Engineer: The target is a glycosyltransferase family 1 protein from Cyanophyceae.

Target sequence: MPYFLQPFPGDKERSIDLHSRISVSGSGWYRVMRQDAFDKLSSLEQHFKIACRGFVPKKQYLQELFSSKLCFSPFGYGEVCWRDFEAMMTGSLLLKPDMSHLDCYPNVFQPYQTYIPLSWDLSDLDEKVDYYLRHPDERETITRQAFQSMANYFQEQSFPQDSQPFLHRLKLV

Starting minibinder: SPLEKLFSLSDEEFDELAKKVAEEMGGVDSDDEPEPMEIFLKALGFEVEDEEEVAKEFNYNIFAYLYIYFLTYEIYEILN

Folding the sequences together gives this model.
Amino acid sequence: MPYFLQPFPGDKERSIDLHSRISVSGSGWYRVMRQDAFDKLSSLEQHFKIACRGFVPKKQYLQELFSSKLCFSPFGYGEVCWRDFEAMMTGSLLLKPDMSHLDCYPNVFQPYQTYIPLSWDLSDLDEKVDYYLRHPDERETITRQAFQSMANYFQEQSFPQDSQPFLHRLKLV
Amino acid sequence: SPLEKLFSLSDEEFDELAKKVAEEMGGVDSDDEPEPMEIFLKALGFEVEDEEEVAKEFNYNIFAYLYIYFLTYEIYEILN
């Protein structure tokens, strides 16, 4: 299992400022929330190099994240998104609406330690993007801690050896 | 059950499953990806209509772990 876990990728030679390829499809509040997030990305695109338009194959998506200093991850239908794990494992700094109201699993979301909390109306997105682009040492301290939290989670859940407690839990359900 | 099949795999069989799952996950962004459960069911040879019964055996923690495992495999392929 840990065979695939790679070293912390670092922050060197990241040519993309912000990565946020998000869907704005769907309906109701979800579409409104996602459209608002995308409009803010479009505004930022005038000043920063942003990967936010269209869809790309997953391999290219991950290669882009390895080349991105920041990743903006708005909420989806739930607060935790697969993008959050992708950012942490590729060394991109996760900017995400504040998660402090949740007991999350995996428990890897610690404000200013593993991710940068945003206000839920995203009113501080521009400011925080600019700040963390200009402060690479602070950025790398956080991305290293995020990567380590993910590595610890993966190792603690050593799947082949720890499957028995999971099987017992399922049978009780 | 799908869980019993998954946990009975040898290390070689599990690596082949991980490769197959990584191929199925390629070509989409994270917002539009199929459910990880659907990917695993296909890789194990189950049909789509069995998803509800398998969902009773899985919980979010197992899905999160399996997703992160396959993510590490895909990252390994990119870096090596």
């Amino acid at each position: 299992m840990p065979y695939f876990l790679q070293p912390f990728p670092g922050d060197k030679e990241r040519s993309i400022d912000l990565h946020s390829r998000i869907s704005v499809s769907g309906s109701g509040w979800y579409r409104v929330m996602r459209q608002d997030a995308f409009d803010k990305l479009s505004s930022l695109e005038q000043h920063f190099k942003i990967a936010c338009r269209g869809f790309v194959p997953k391999k290219q998506y991950l290669q882009e994240l390895f080349s991105s200093k920041l990743c903006f991850s708005p909420f989806g239908y739930g607060e935790v998104c697969w993008r959050d794990f992708e950012a942490m494992m590729t060394g991109s700094l996760l900017l995400k609406p504040d998660m402090s109201h949740l007991d999350c699993y995996p428990n890897v979301f610690q404000p200013y330690q593993t991710y940068i909390p945003l206000s839920w109306d995203l009113s501080d997105l521009d400011e925080k993007v600019d700040y963390y682009l200009r402060h690479p040492d602070e950025r790398e301290t956080i991305t290293r801690q995020a990567f380590q939290s993910m590595a610890n989670y993966f190792q603690e859940q050593s799947f082949p050896q720890d499957s028995q407690p999971f099987l017992h839990r399922l049978k009780l359900v | 059950s799908p869980l019993e099949k998954l946990f009975s795999l040898s290390d070689e069989e599990f690596d082949e499953l991980a490769k197959k799952v990584a191929e199925e996950m390629g070509g989409v962004d994270s917002d539009d990806e199929p459910e990880p459960m659907e990917i695993f069911l296909k890789a194990l040879g189950f049909e789509v209509e069995d998803e509800e019964e398998v969902a009773k055996e899985f919980n979010y923690n197992i899905f999160a772990y399996l997703y992160i495992y396959f993510l590490t495999y895909e990252i390994y392929e990119i870096l090596n």

The structures and binding outcomes we discuss are computed predictions, and none is a measurement.

In the first step, what is the expected effect of F14K, E33Q and N61E on the binder?

Analyst: They are expected to enhance binding, so this becomes the working design. Binder positions 14 and 33 make no lasting target contact before or after. In helix 5, position 61 trades a backbone hydrogen bond to target Y153 for contact with target Y105. The binder's E74 also gains a salt bridge to target K58. With the swaps made together, none can take the credit alone.

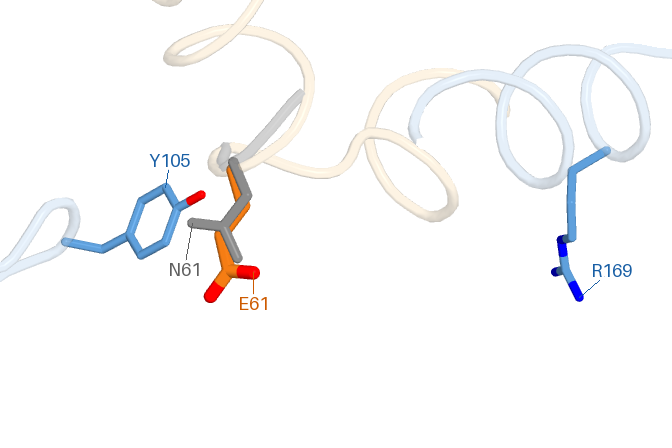
N61E near target Y105 and R169, with the old side chain gray, the new one orange and target residues blue. Each close-up shows one of several predicted models, with close polar atoms joined by dashes; a bond that most other predictions lack is treated as absent in the text.

Engineer: Would E74N compromise the binder's hold?

Analyst: Yes, a weaker hold is predicted, and we keep E74. That helix 5 glutamate lies against target L62 and pairs with K58. Asparagine is shorter and neutral, so it cannot form the salt bridge. That may explain the loss, but the variant's pose is too uncertain to read contacts from.

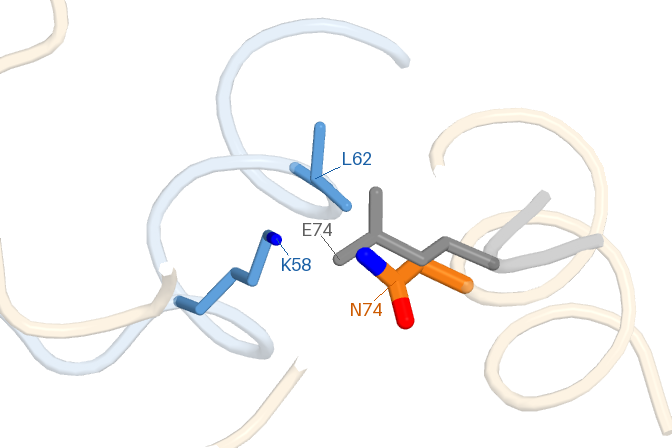
E74N beside target K58 and L62.

Engineer: What happens if we go with P36S?

Analyst: Predicted binding improves greatly, and the swap is carried forward. In helix 3, proline rests against target W82, whereas serine hydrogen-bonds to it. The pose shifts too, bringing binder K5, L41 and G45 against target L172, L170 and V173, while some other contacts go. The gain may reflect both the new bond and the new seating.

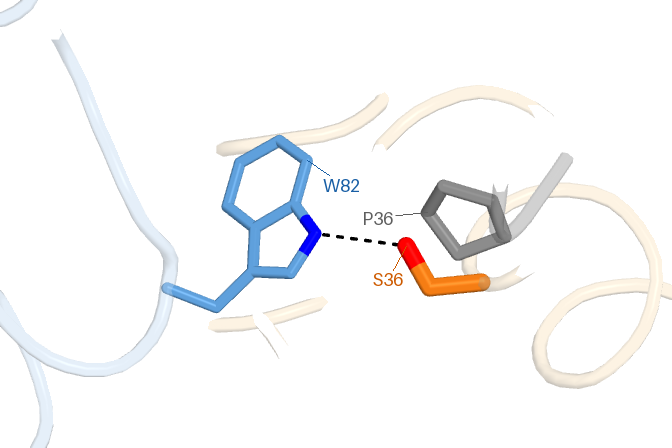
P36S at target W82, with the old binder laid onto the new pose.

Engineer: Up, down or flat: how does S30P affect binding?

Analyst: Flat in the prediction, so serine stays. This binder loop residue has a backbone hydrogen bond to target W82, which proline only grazes. Neighboring D31 gains a backbone bond to target Y30, possibly offsetting the loss.

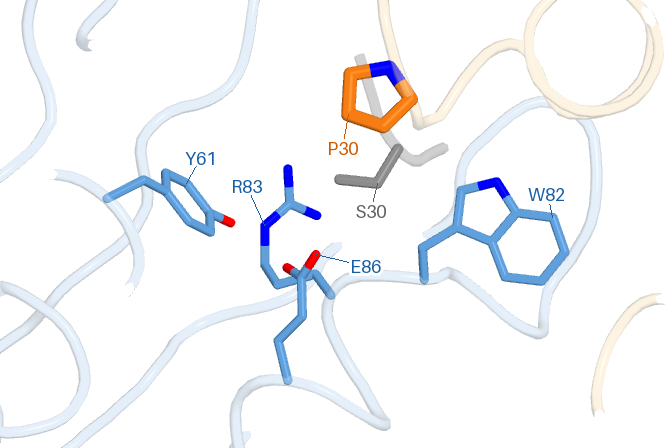
S30P among target Y61, W82, R83 and E86.

Engineer: Is E74R harmful or helpful?

Analyst: Very harmful, by the prediction, and it is dropped. The salt bridge to target K58 goes, arginine finds no stable partner, and binder S36 loses its bond to W82. Taken with E74N, this suggests the site wants a negative charge, with a positive one next to lysine worse than a neutral one.

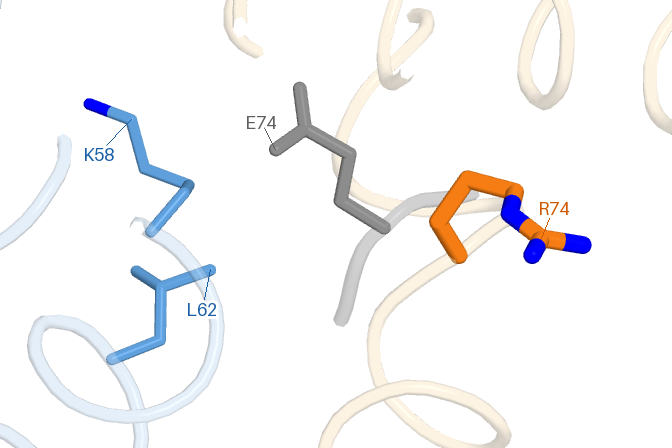
E74R beside target K58 and L62.

Engineer: Would D31L outcompete the working design for the target?

Analyst: No, it is predicted to lose, so we retain D31. From the binder's loop, the aspartate forms salt bridges with target R34 and R83. Leucine touches W82 instead, and that greasy contact apparently cannot repay the lost charge pairing.

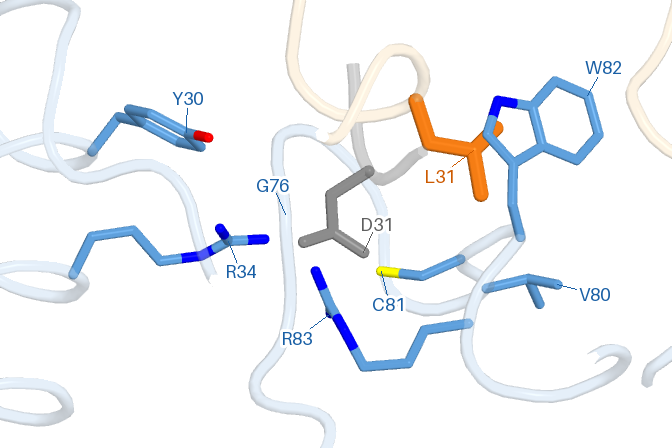
D31L near target R34, W82 and R83.

Engineer: What effect should we expect from G26E?

Analyst: Stronger predicted binding, and it joins the working design. Glycine in helix 2 only brushes target K58, and glutamate only brushes P57 and K58, so direct contacts explain little. Nearby, binder D29 and D31 gain hydrogen bonds to target S25 and Y30. The adjoining loop may simply sit better.

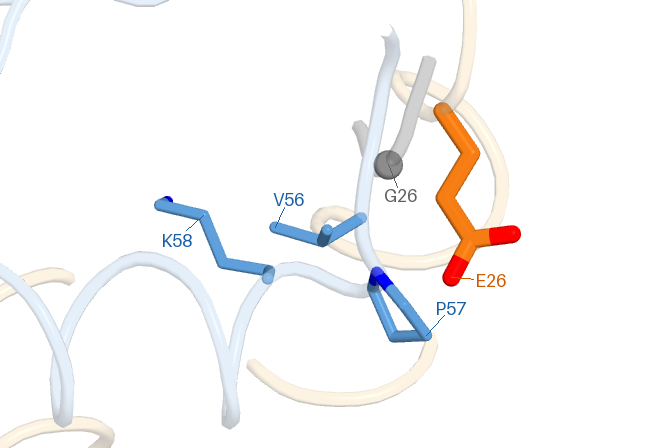
G26E beside target V56, P57 and K58.

Engineer: Would F7M, S30T and Y67F together loosen the hold?

Analyst: Unlikely; the modelled hold tightens, and all are carried forward. Position 7, in helix 1, loses its contact with target F159. Threonine 30 leaves target W82 to lie against Y61 and R83 and hydrogen-bond to E86. In helix 5, phenylalanine 67 gives up tyrosine's hydrogen bonds to target K58 and E86, but still touches W82 and E86 and adds F85. Binder D15 and E26 also gain bonds to target Y3 and K58. Which swap matters most is unresolved.

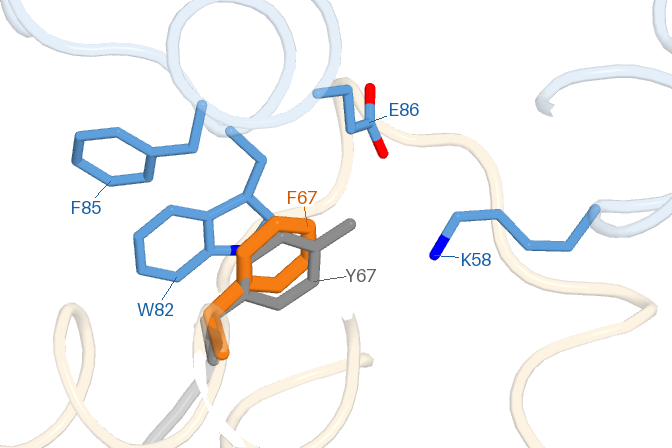
Y67F among target K58, W82, F85 and E86.

Engineer: What happens with M25L, G27N and F67Y?

Analyst: Predicted binding is roughly unchanged, and we adopt none of them. Positions 25 and 27, in helix 2, only skim the target before and after. Tyrosine 67 recovers its bonds to target K58 and E86 but loses F85. Either ring seems workable, though the accompanying swaps could mask a difference.

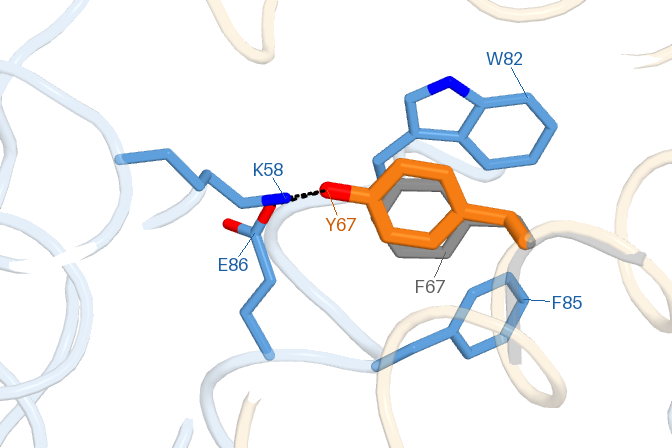
F67Y among target K58, W82, F85 and E86.

Engineer: And F67M: up, down or flat?

Analyst: Sharply down in the prediction, so F67 stays. Methionine still reaches target W82 and F85, and adds C81, but loses E86. The pose shifts, and binder E26 loses bonds to the backbone of target K58 and K59. I infer that a flat, rigid ring seats this aromatic patch in a way a flexible chain cannot.

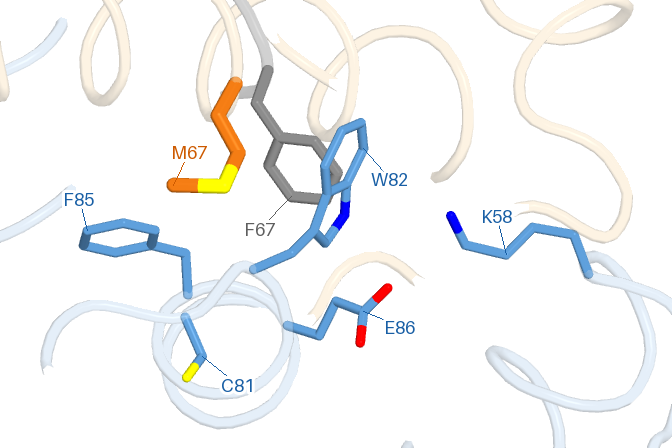
F67M near target C81, W82, F85 and E86.

Engineer: Are E23D, Y65F and L79Q harmful or helpful?

Analyst: Neither, as modelled, and the working design stands. Position 23, in helix 2, has no persistent target contact either way. In helix 5, phenylalanine 65 keeps tyrosine's contacts with target Y153 and F154, and glutamine 79 keeps leucine's with Q6 and F66. The hydroxyl at 65 looks dispensable.

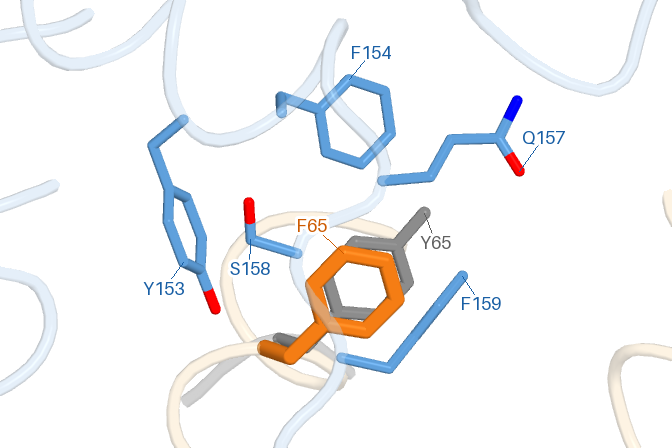
Y65F beside target Y153 and F154.

Engineer: Would a variant with S36M, E61D and F67I outcompete the working design?

Analyst: No, it is predicted to lose badly, and we set it aside. Methionine 36 touches target W82 without serine's hydrogen bond. Isoleucine 67 keeps W82 and F85 but loses E86, and the pose shifts, much as with F67M. Aspartate 61 actually gains contacts around target Y105 and a backbone bond to Y153, so added contacts are no guarantee. Losing the ring at 67 is a plausible cause, but the blame cannot be separated.

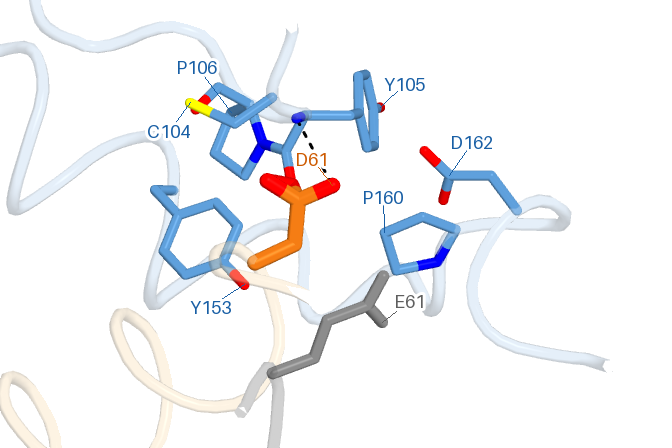
E61D near target C104, Y105, P106 and Y153.

Engineer: What is the expected effect of T72S?

Analyst: Essentially none is expected, and threonine stays. In helix 5 it sits against target F4 and F154, while serine, a methyl group smaller, touches Y3 instead. Binder I68 gains contact with target M89 as a few contacts near the target's N-terminus fade. The position seems to accept either small side chain.

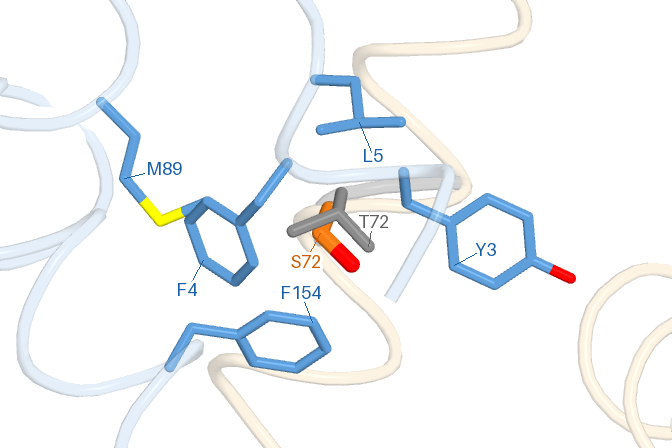
T72S among target Y3, F4 and F154.

Engineer: Would Y69F compromise the hold?

Analyst: Yes, severely in the prediction, so we keep Y69. Both rings lie against target F154 from helix 5, and the tyrosine shows no hydrogen bond to the target, so its own contacts don't explain the drop. Elsewhere, binder D15 loses target Y3, and E26 loses its backbone bond to K58. The hydroxyl may matter indirectly.

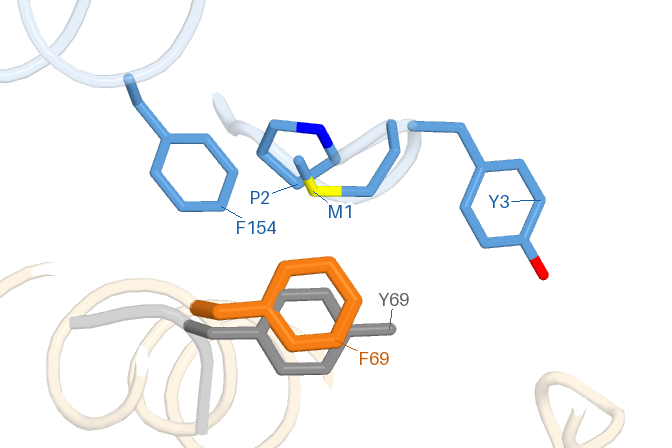
Y69F near target M1, P2, Y3 and F154.

Engineer: What happens if we take D15L, L79N and N80D?

Analyst: Predicted binding gets much weaker, and the set is dropped. In helix 2, leucine 15 cannot make aspartate's hydrogen bond to target Y3 and loses touch. Asparagine 79 loses target Q6 and only grazes F66, and at the binder's tail, aspartate 80 loses the bond to Q6. Each swap removes something, so any could contribute.

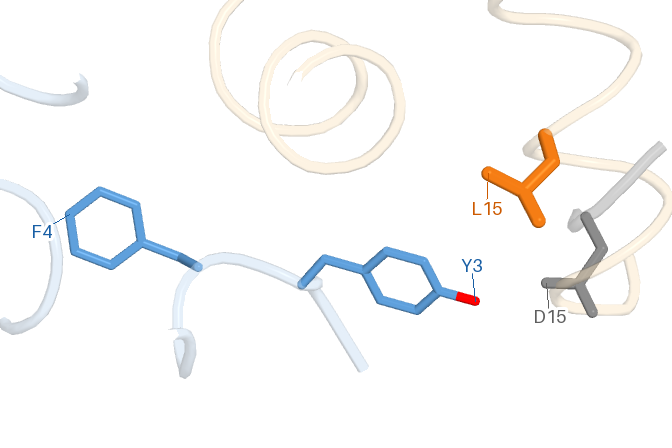
D15L near target Y3 and F4.

Engineer: Up, down or flat for L79Q alone?

Analyst: Flat, as computed, so leucine remains. Glutamine preserves the contacts with target Q6 and F66, as it did in the combined step. Since the shorter asparagine largely lost them, reach may matter more here than hydrophobicity.

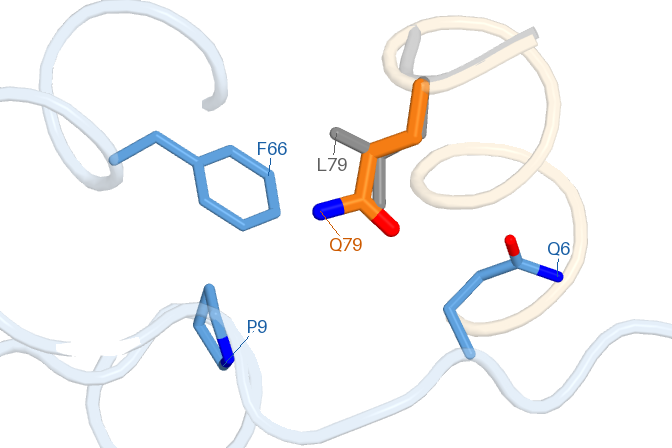
L79Q beside target Q6, P9 and F66.

Engineer: Which design is best overall?

Analyst: The working design from the eighth step, carrying F7M, F14K, G26E, S30T, E33Q, P36S, N61E and Y67F. It is predicted to bind far better than the start, with a confidently modelled interface.

Final sequence: SPLEKLMSLSDEEKDELAKKVAEEMEGVDTDDQPESMEIFLKALGFEVEDEEEVAKEFNYEIFAYLFIYFLTYEIYEILN

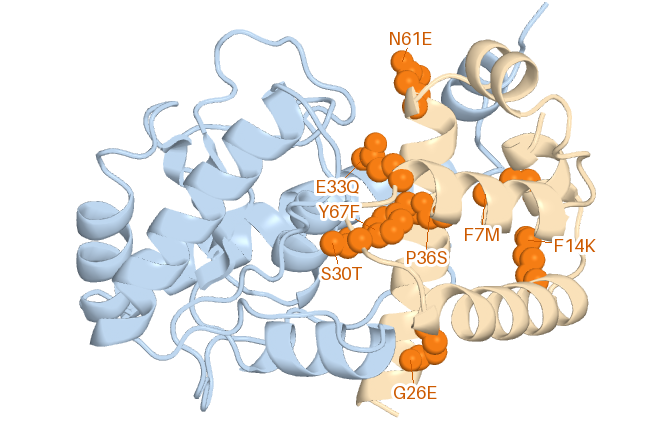
The final complex, with the target pale blue, the binder pale orange and side chains that differ from the start as orange spheres.

Engineer: So what does this target want from a binder?

Analyst: The predictions favor a largely hydrophobic helix face with well-placed polar anchors around it. Binder I68, L71, I75 and I78 cover a surface that includes target L62, F66, F85, M89 and F154, though those binder positions were never varied. Position 67 favors an aromatic ring against target W82 and F85, and position 69 favors tyrosine specifically.

Acidic residues are favored at 31, facing target R34 and R83, and at 74, facing K58. Serine at 36 suits W82, and glutamate beats glycine at 26. The hydrogen bonds from binder D15 to target Y3 and from N80 to Q6 look worth keeping, although they were only changed together. There is more freedom at 65, 72 and 79, where phenylalanine, serine and glutamine respectively appear tolerated.

The predictions argue against neutralizing or reversing the charge at 74, making 31 hydrophobic, putting a nonaromatic side chain at 67, or removing the hydroxyl at 69.